The surface that the binder covered on its target, DNA-directed RNA polymerase subunit omega from Lentisphaerota, comprised part of a helix, a nearby loop, and a short strand with its flanking residues. The binder was a nanobody of 124 residues. Every structure and outcome described here was computed, and none rests on a binding measurement.

Target sequence: MNAKFLEKARKVIPDPRKLVIIASRRAKHLTRGARPMVRTTDDNPLNVALLEIGEGLITFEEPKETKESKESKK

Starting nanobody: QVKLEESGGGLVQAGGSLRLSCAASERTDSIKAMAWFRQAPGAEREFVAVILWSSGSTYYADSVKGRFTISRDNAKVTVYLQMNNLKREDTAVYFCAVELSSVVVRGPDTYDYWGQGTQVTVSS

In silico complex, binder last:
Amino acid sequence: MNAKFLEKARKVIPDPRKLVIIASRRAKHLTRGARPMVRTTDDNPLNVALLEIGEGLITFEEPKETKESKESKK
Amino acid sequence: QVKLEESGGGLVQAGGSLRLSCAASERTDSIKAMAWFRQAPGAEREFVAVILWSSGSTYYADSVKGRFTISRDNAKVTVYLQMNNLKREDTAVYFCAVELSSVVVRGPDTYDYWGQGTQVTVSS
Repeated sequence: MNAKFLEKARKVIPDPRKLVIIASRRAKHLTRGARPMVRTTDDNPLNVALLEIGEGLITFEEPKETKESKESKK
Repeated sequence: QVKLEESGGGLVQAGGSLRLSCAASERTDSIKAMAWFRQAPGAEREFVAVILWSSGSTYYADSVKGRFTISRDNAKVTVYLQMNNLKREDTAVYFCAVELSSVVVRGPDTYDYWGQGTQVTVSS
């Protein structure tokens, strides 16, 4: 884990639980073939995700209201 | 499942303005964000702007800040891109995209649904 990337990412997403969730989801994107949005020599998808978060390239949309929007018909 | 239809593209002189629209043709379940991307010939698809659906927060690529404005109409499930002071480098096919996940990325590889695109051509 890259400590500099983590520190910068914490400034963007101070809540450690949210940071772990967001970073993990983005790392899965990268592992499945999504292209990184940053240039780095670090090949670890989690470190790349942390750098992306620190650069402000990933936004988290929290549901403020979880009303009865269940699912649409498939 | 969600169909997106872009409109408003066309030919415009440098310095001019265009307004793009993108309407979702079906239910809006789980839409978290709608975004605009663009792709010039021979280039990769690049991020232009995104609006978070619940909060209304907006984010822009540096190359369009101050010139482009993204907005929305919740009732119609429609997103707009007002493009002012257009330059030749803005020439591209503009695509509308929908994100269903709470993690909204400014890269194209994770968006769930895409429109067919609308051509914008800026002449000098």

Residues were numbered sequentially along each chain, not by an antibody scheme, and mutated positions always refer to the binder. Each round was built on and compared with the best design so far, called the working design. Initially this was the starting nanobody, which could not be placed on the target with confidence.

Round 1 changed S to R at position 57, in CDR2, where the serine had no assignable contacts. The predicted ranking was essentially unchanged. The variant still lacked a reliable binding mode, and the mutation was not kept.

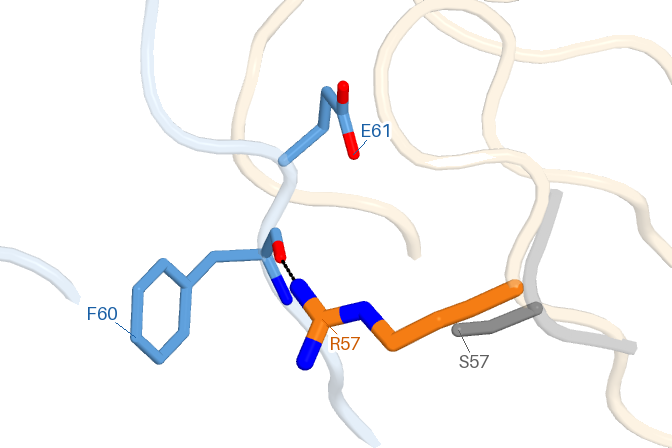
S to R at position 57 near target F60 and E61, with the old side chain in gray, the new one in orange and target residues in blue. Dashes in these pictures mark polar contacts in a single prediction; the text counts only contacts that most of the models share.

Round 2 combined S to W at position 54 and S to R at position 55, in CDR2, with S to D at position 101 and V to I at position 104, in CDR3. None of the old residues had defined contacts. The result was a predicted gain, and all four mutations entered the working design.

The nanobody now had a defined pose. Its W54 lay against target E61 and P63, while its R55 formed salt bridges with E61 and E62 and a hydrogen bond to the F60 backbone. Both also bonded to E61 through their own backbones. Binder D101 formed a salt bridge with target R25, and binder I104 paired its backbone with target T59 while resting against T59 and E61. Matching charges on both the basic helix and the acidic stretch probably helped, although no single mutation could be credited.

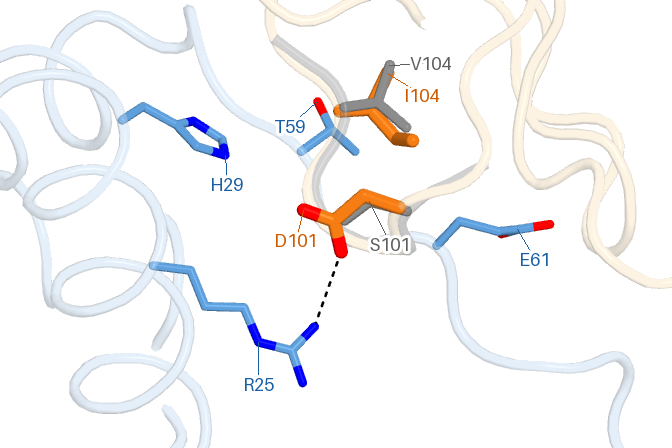
V to I at position 104 and S to D at position 101, with target R25, H29, T59 and E61.

Round 3 made four CDR3 mutations: S to T at position 102, R to Y at position 106, G to Y at position 107 and D to W at position 109. On the target, the serine had contacted F60 and the E61 backbone, the arginine had bonded to the backbones of G56 and L57, and the glycine had grazed M37. The aspartate had rested on A34 and held R35 by a salt bridge and a hydrogen bond. A large predicted loss followed, and the pose became uncertain. Added bulk and the missing salt bridge were both plausible causes.

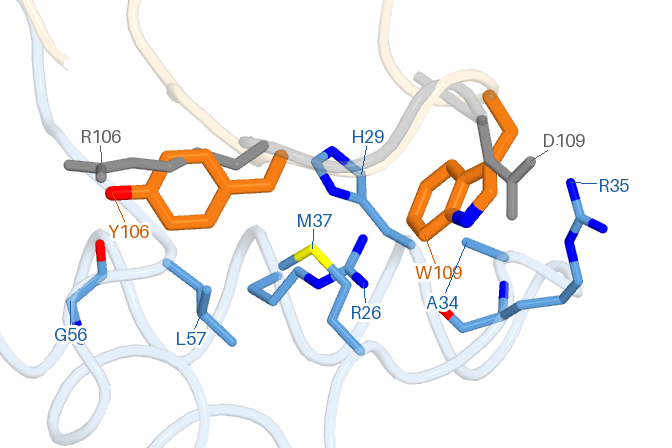
D to W at position 109 and R to Y at position 106, overlaid on the earlier pose, with target A34, R35, M37, G56 and L57.

Round 4 changed only R to F at position 106. The arginine had lain against target L57, pairing with it backbone to backbone and reaching the G56 backbone with its side chain. This gave a large predicted gain and was carried forward. The phenylalanine kept the backbone pairing and covered target G56, L57 and T59, while binder Y59 gained a hydrogen bond to target T59. A nonpolar ring probably suited this uncharged patch better than arginine, which suggested that the similar tyrosine had not been the main problem in round 3.

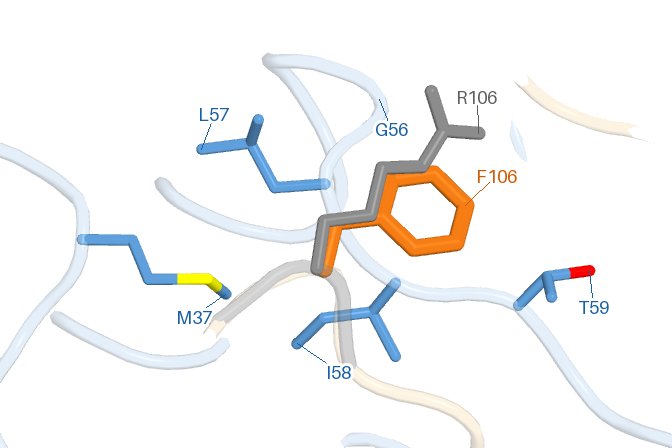
R to F at position 106, with target G56, L57, I58 and T59.

Round 5 changed D to T at position 101, where the aspartate had formed the salt bridge with target R25. The predicted loss was large, and no dependable pose remained. Threonine is neutral and cannot supply that pairing, so the charge appeared to anchor CDR3 on the helix.

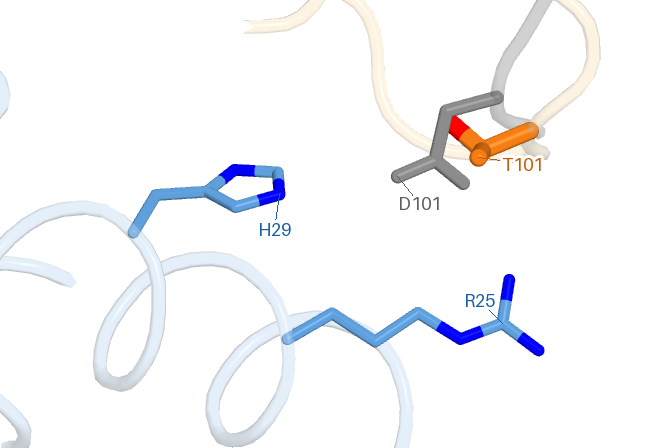
D to T at position 101, with target R25 and H29.

Round 6 paired R to N at position 55 with I to F at position 104. The arginine had engaged target F60, E61 and E62, and the isoleucine had contacted T59 and E61. Together they produced a large predicted loss, leaving the nanobody without a clear placement. Either the lost positive charge or a ring crowding the strand could have been responsible.

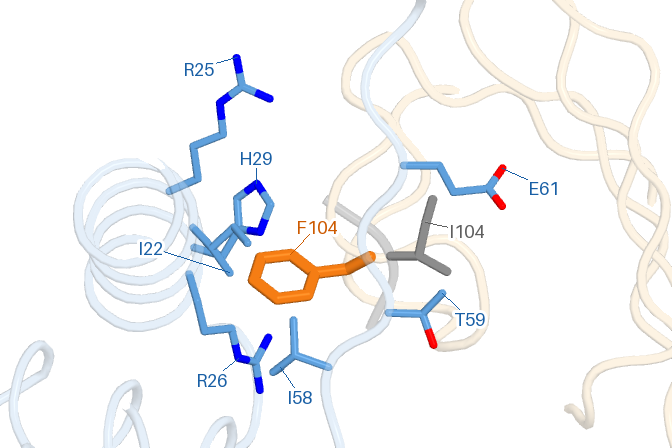
I to F at position 104, with target I58, T59, E61 and the neighboring helix.

In round 7 the mutation was L to I at position 52, a CDR2 residue resting on target T59 and E61. It brought a predicted loss. Isoleucine touched the same two residues, but binder W53 lost its backbone hydrogen bond to target E61, and binder W54 no longer met target P63. Branching closer to the backbone may have shifted the rest of the loop.

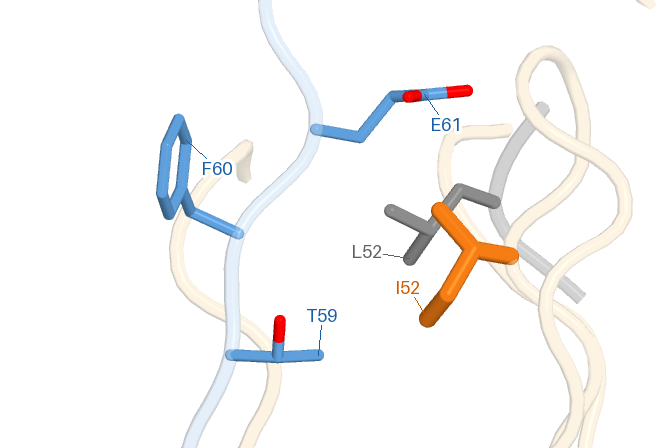
L to I at position 52, with target T59, F60 and E61.

Round 8 introduced W to R at position 54 and V to Y at position 103. The tryptophan had covered target E61, E62 and P63, and the valine had nestled among I22, R25 and F60. The pair caused a large predicted loss, with no trustworthy pose. Tyrosine may have been too big for the valine's space, or arginine a poor replacement for the broad ring despite the nearby glutamates.

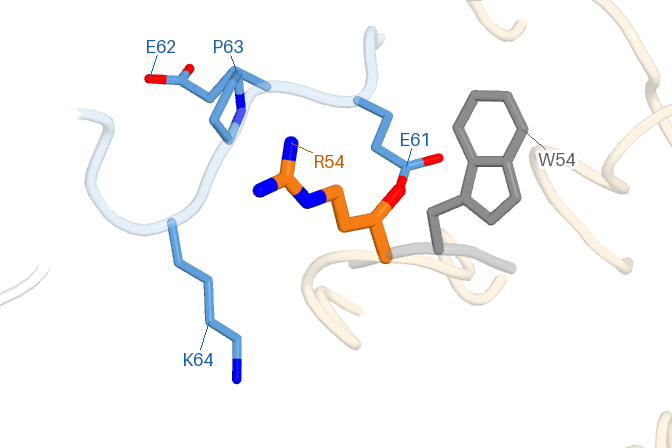
W to R at position 54, with target E61, E62, P63 and K64.

Round 9 combined L to F at position 52, R to P at position 55, Y to Q at position 59 and D to Y at position 109. The leucine had touched target T59 and E61, the arginine had bridged to E61 and E62, the tyrosine had hydrogen-bonded to T59, and the aspartate had paired with R35. The outcome was a large predicted loss, and the interface was no longer defined. Two charged partners had been removed, and proline cannot donate a backbone hydrogen bond, but the individual effects could not be separated.

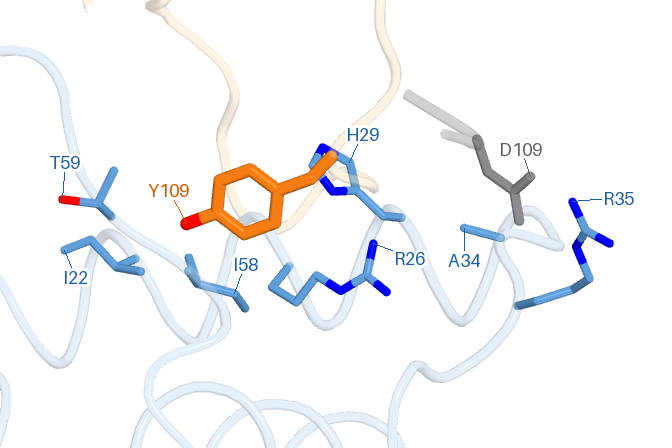
D to Y at position 109, overlaid on the earlier pose, with target R26, H29, A34 and R35.

Round 10 changed G to A at position 107, which had made only glancing contact with target M37. The added methyl group led to a large predicted loss and an unreliable pose. So faint a contact did not explain this. The loop may have needed a backbone shape favored by glycine, or had no room for a side chain.

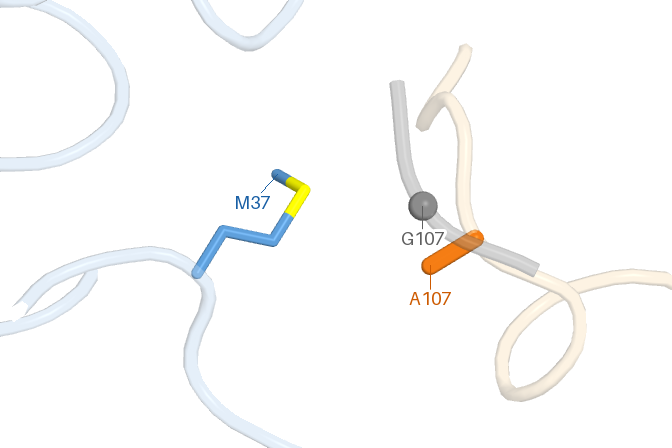
G to A at position 107, with target M37.

Round 11 changed T to W at position 110, in CDR3, where the threonine had leaned on target H29. A large predicted loss resulted, and the variant could not be positioned with confidence. The much larger tryptophan probably did not fit against the helix.

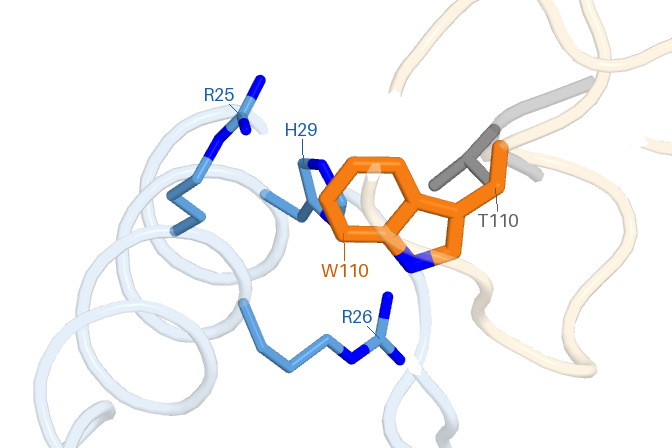
T to W at position 110, overlaid on the earlier pose, with target R25, R26 and H29.

Round 12 combined L to G at position 52 with I to V at position 104, both residues having rested on target T59 and E61. This registered as a predicted loss, although a pose persisted. The glycine only brushed E61, and the valine kept its contacts with T59 but no longer reached E61. Binder W53 again lost its bond to target E61, and binder S102 exchanged a hydrogen bond to target R25 for one to the E61 backbone. Thinner packing over the strand was the likely cause.

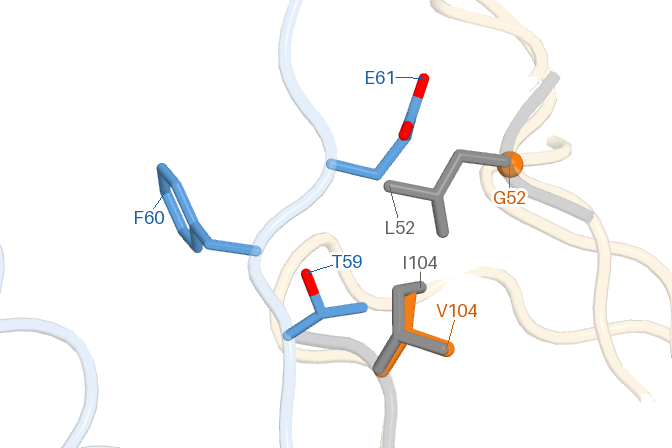
I to V at position 104 and L to G at position 52, with target T59, F60 and E61.

Round 13 made R to K at position 55 and D to Q at position 101. The old residues had formed salt bridges, the arginine with target E61 and E62 and the aspartate with R25. The predicted loss was large, and no binding mode stood out. Lysine preserved the charge but glutamine did not, so by analogy with round 5, position 101 alone might have accounted for it.

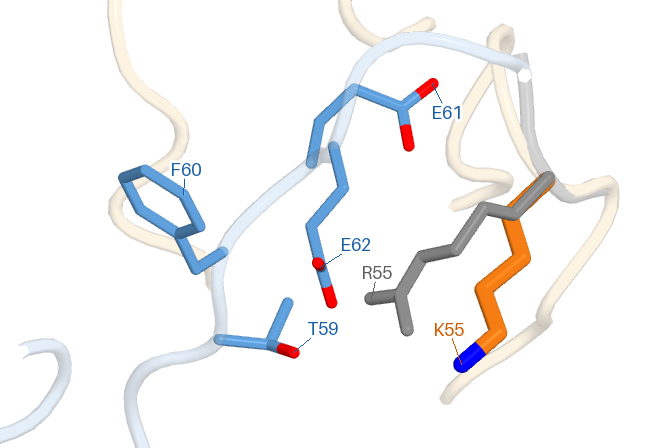
R to K at position 55, overlaid on the earlier pose, with target F60, E61 and E62.

Round 14 changed V to P at position 103, the side chain seated among target I22, R25 and F60. The design suffered a large predicted loss and had no settled pose. Proline's constrained ring probably distorted the CDR3 segment between two residues that paired with the target backbone.

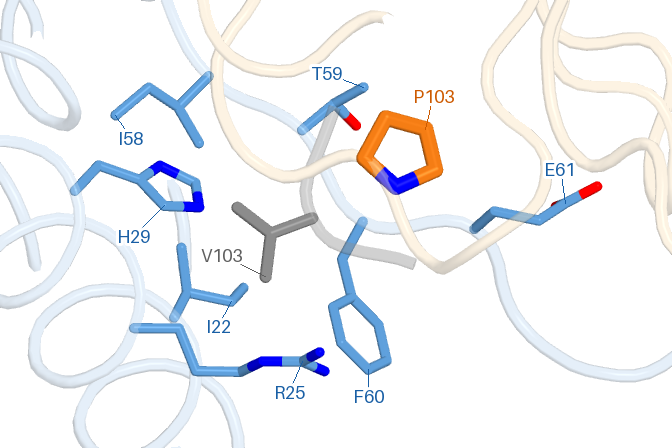
V to P at position 103, overlaid on the earlier pose, with target I22, R25 and F60.

Round 15 changed S to R at position 102. The serine had hydrogen-bonded to target R25, touched F60 and paired with the E61 backbone. This mutation gave a large predicted loss. The arginine retained the F60 and E61 contacts but brought its positive charge close to R25, which probably repelled it. Binder R55 also lost its bond to the target F60 backbone, and binder I104 its contact with E61.

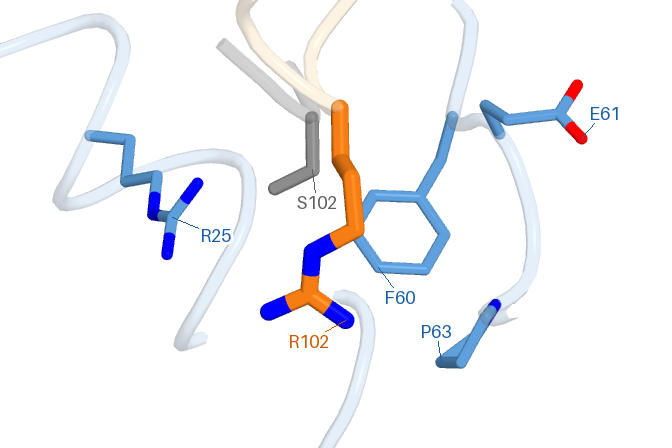
S to R at position 102, with target R25, F60, E61 and P63.

Round 16 combined D to S at position 101 with S to I at position 102. Both old side chains had engaged target R25, by a salt bridge and a hydrogen bond respectively. There was a large predicted loss, with the placement left in doubt. Removing both polar partners of R25 offered a likely explanation.

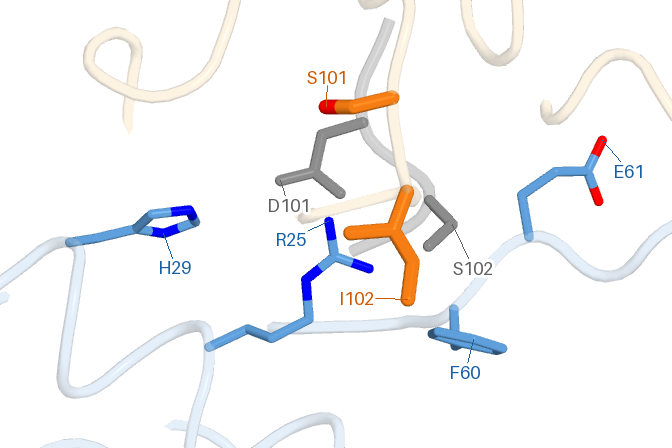
S to I at position 102 and D to S at position 101, overlaid on the earlier pose, with target R25, H29, F60 and E61.

Round 17 combined S to R at position 57, in CDR2, with Y to W at position 111, in CDR3. Neither old residue had touched the target consistently. The pair yielded a predicted gain and joined the working design. The new side chains made no persistent target contact either. Binder V105 gained contact with target I58, while binder R55, I104 and F106 lost contacts with target F60, E61 and G56, respectively. These shifts did not explain the gain, which may have arisen indirectly through loop shape and could not be assigned to either mutation.

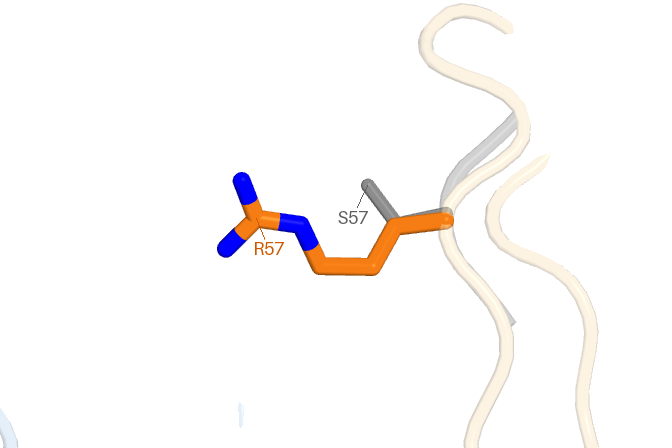
S to R at position 57, with no target residue near enough to be drawn.

Round 18 combined Y to S at position 59, D to E at position 101, G to V at position 107 and D to E at position 109. The tyrosine had bonded to target T59, the aspartates had paired with R25 and R35, and the glycine had skimmed M37. A large predicted loss ensued, and confidence in the pose disappeared. Both negative charges survived, though on longer side chains. Given round 10, replacing the glycine might have been enough.

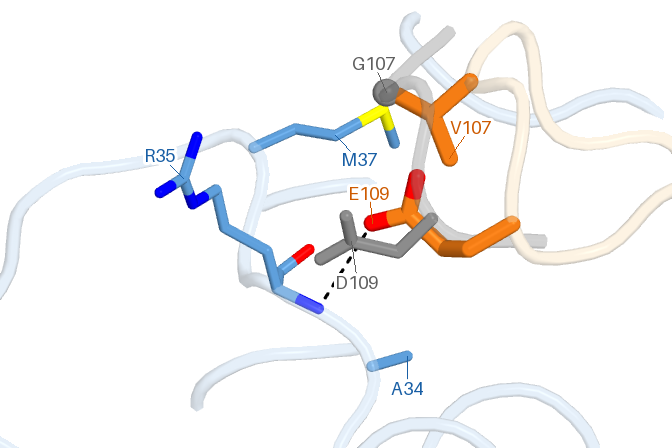
D to E at position 109 and G to V at position 107, with target A34, R35 and M37.

The best design overall was that of round 17, a large predicted gain over the start, with a confidently modelled interface. It carried W54, R55, D101 and I104 from round 2, F106 from round 4, and R57 and W111 from round 17.

Final nanobody: QVKLEESGGGLVQAGGSLRLSCAASERTDSIKAMAWFRQAPGAEREFVAVILWWRGRTYYADSVKGRFTISRDNAKVTVYLQMNNLKREDTAVYFCAVELDSVIVFGPDTWDYWGQGTQVTVSS

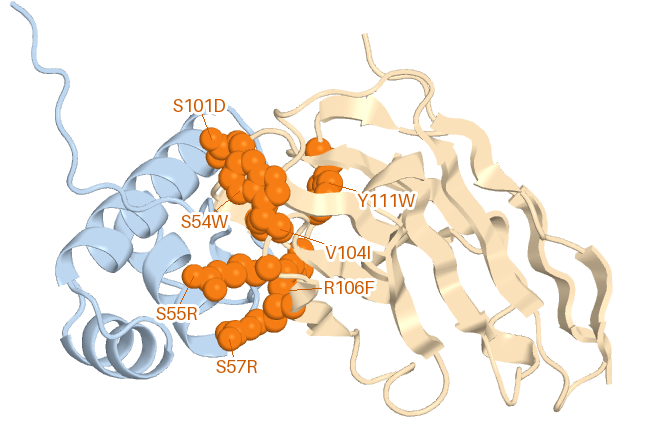
The whole final complex, with the target in pale blue, the binder in pale orange and side chains that differ from the start as orange spheres.

The predictions favored a CDR3 running along the target strand, with binder S102, I104 and F106 pairing their backbones with target E61, T59 and L57. Nonpolar side chains filled the space around this segment: binder V103 against target I22 and R25, V105 against R26, M37 and I58, and F106 against L57 and T59. The target's arginines were met by acids, R25 by binder D101 and R35 by binder D109 and framework E44. In CDR2, the backbones of W53, W54 and R55 bonded to target E61, with L52 packed alongside and binder Y59 hydrogen-bonded to target T59.

Single mutations gave the firmest guidance, favoring leucine at binder position 52, aspartate at 101, serine at 102, valine at 103, phenylalanine at 106, glycine at 107 and a compact threonine at 110. The remaining choices were tested only in combination or not at all. The predictions argued against removing the negative charge facing target R25, placing a positive one beside it, putting proline into the paired CDR3 segment, or adding bulk at binder positions 107 and 110.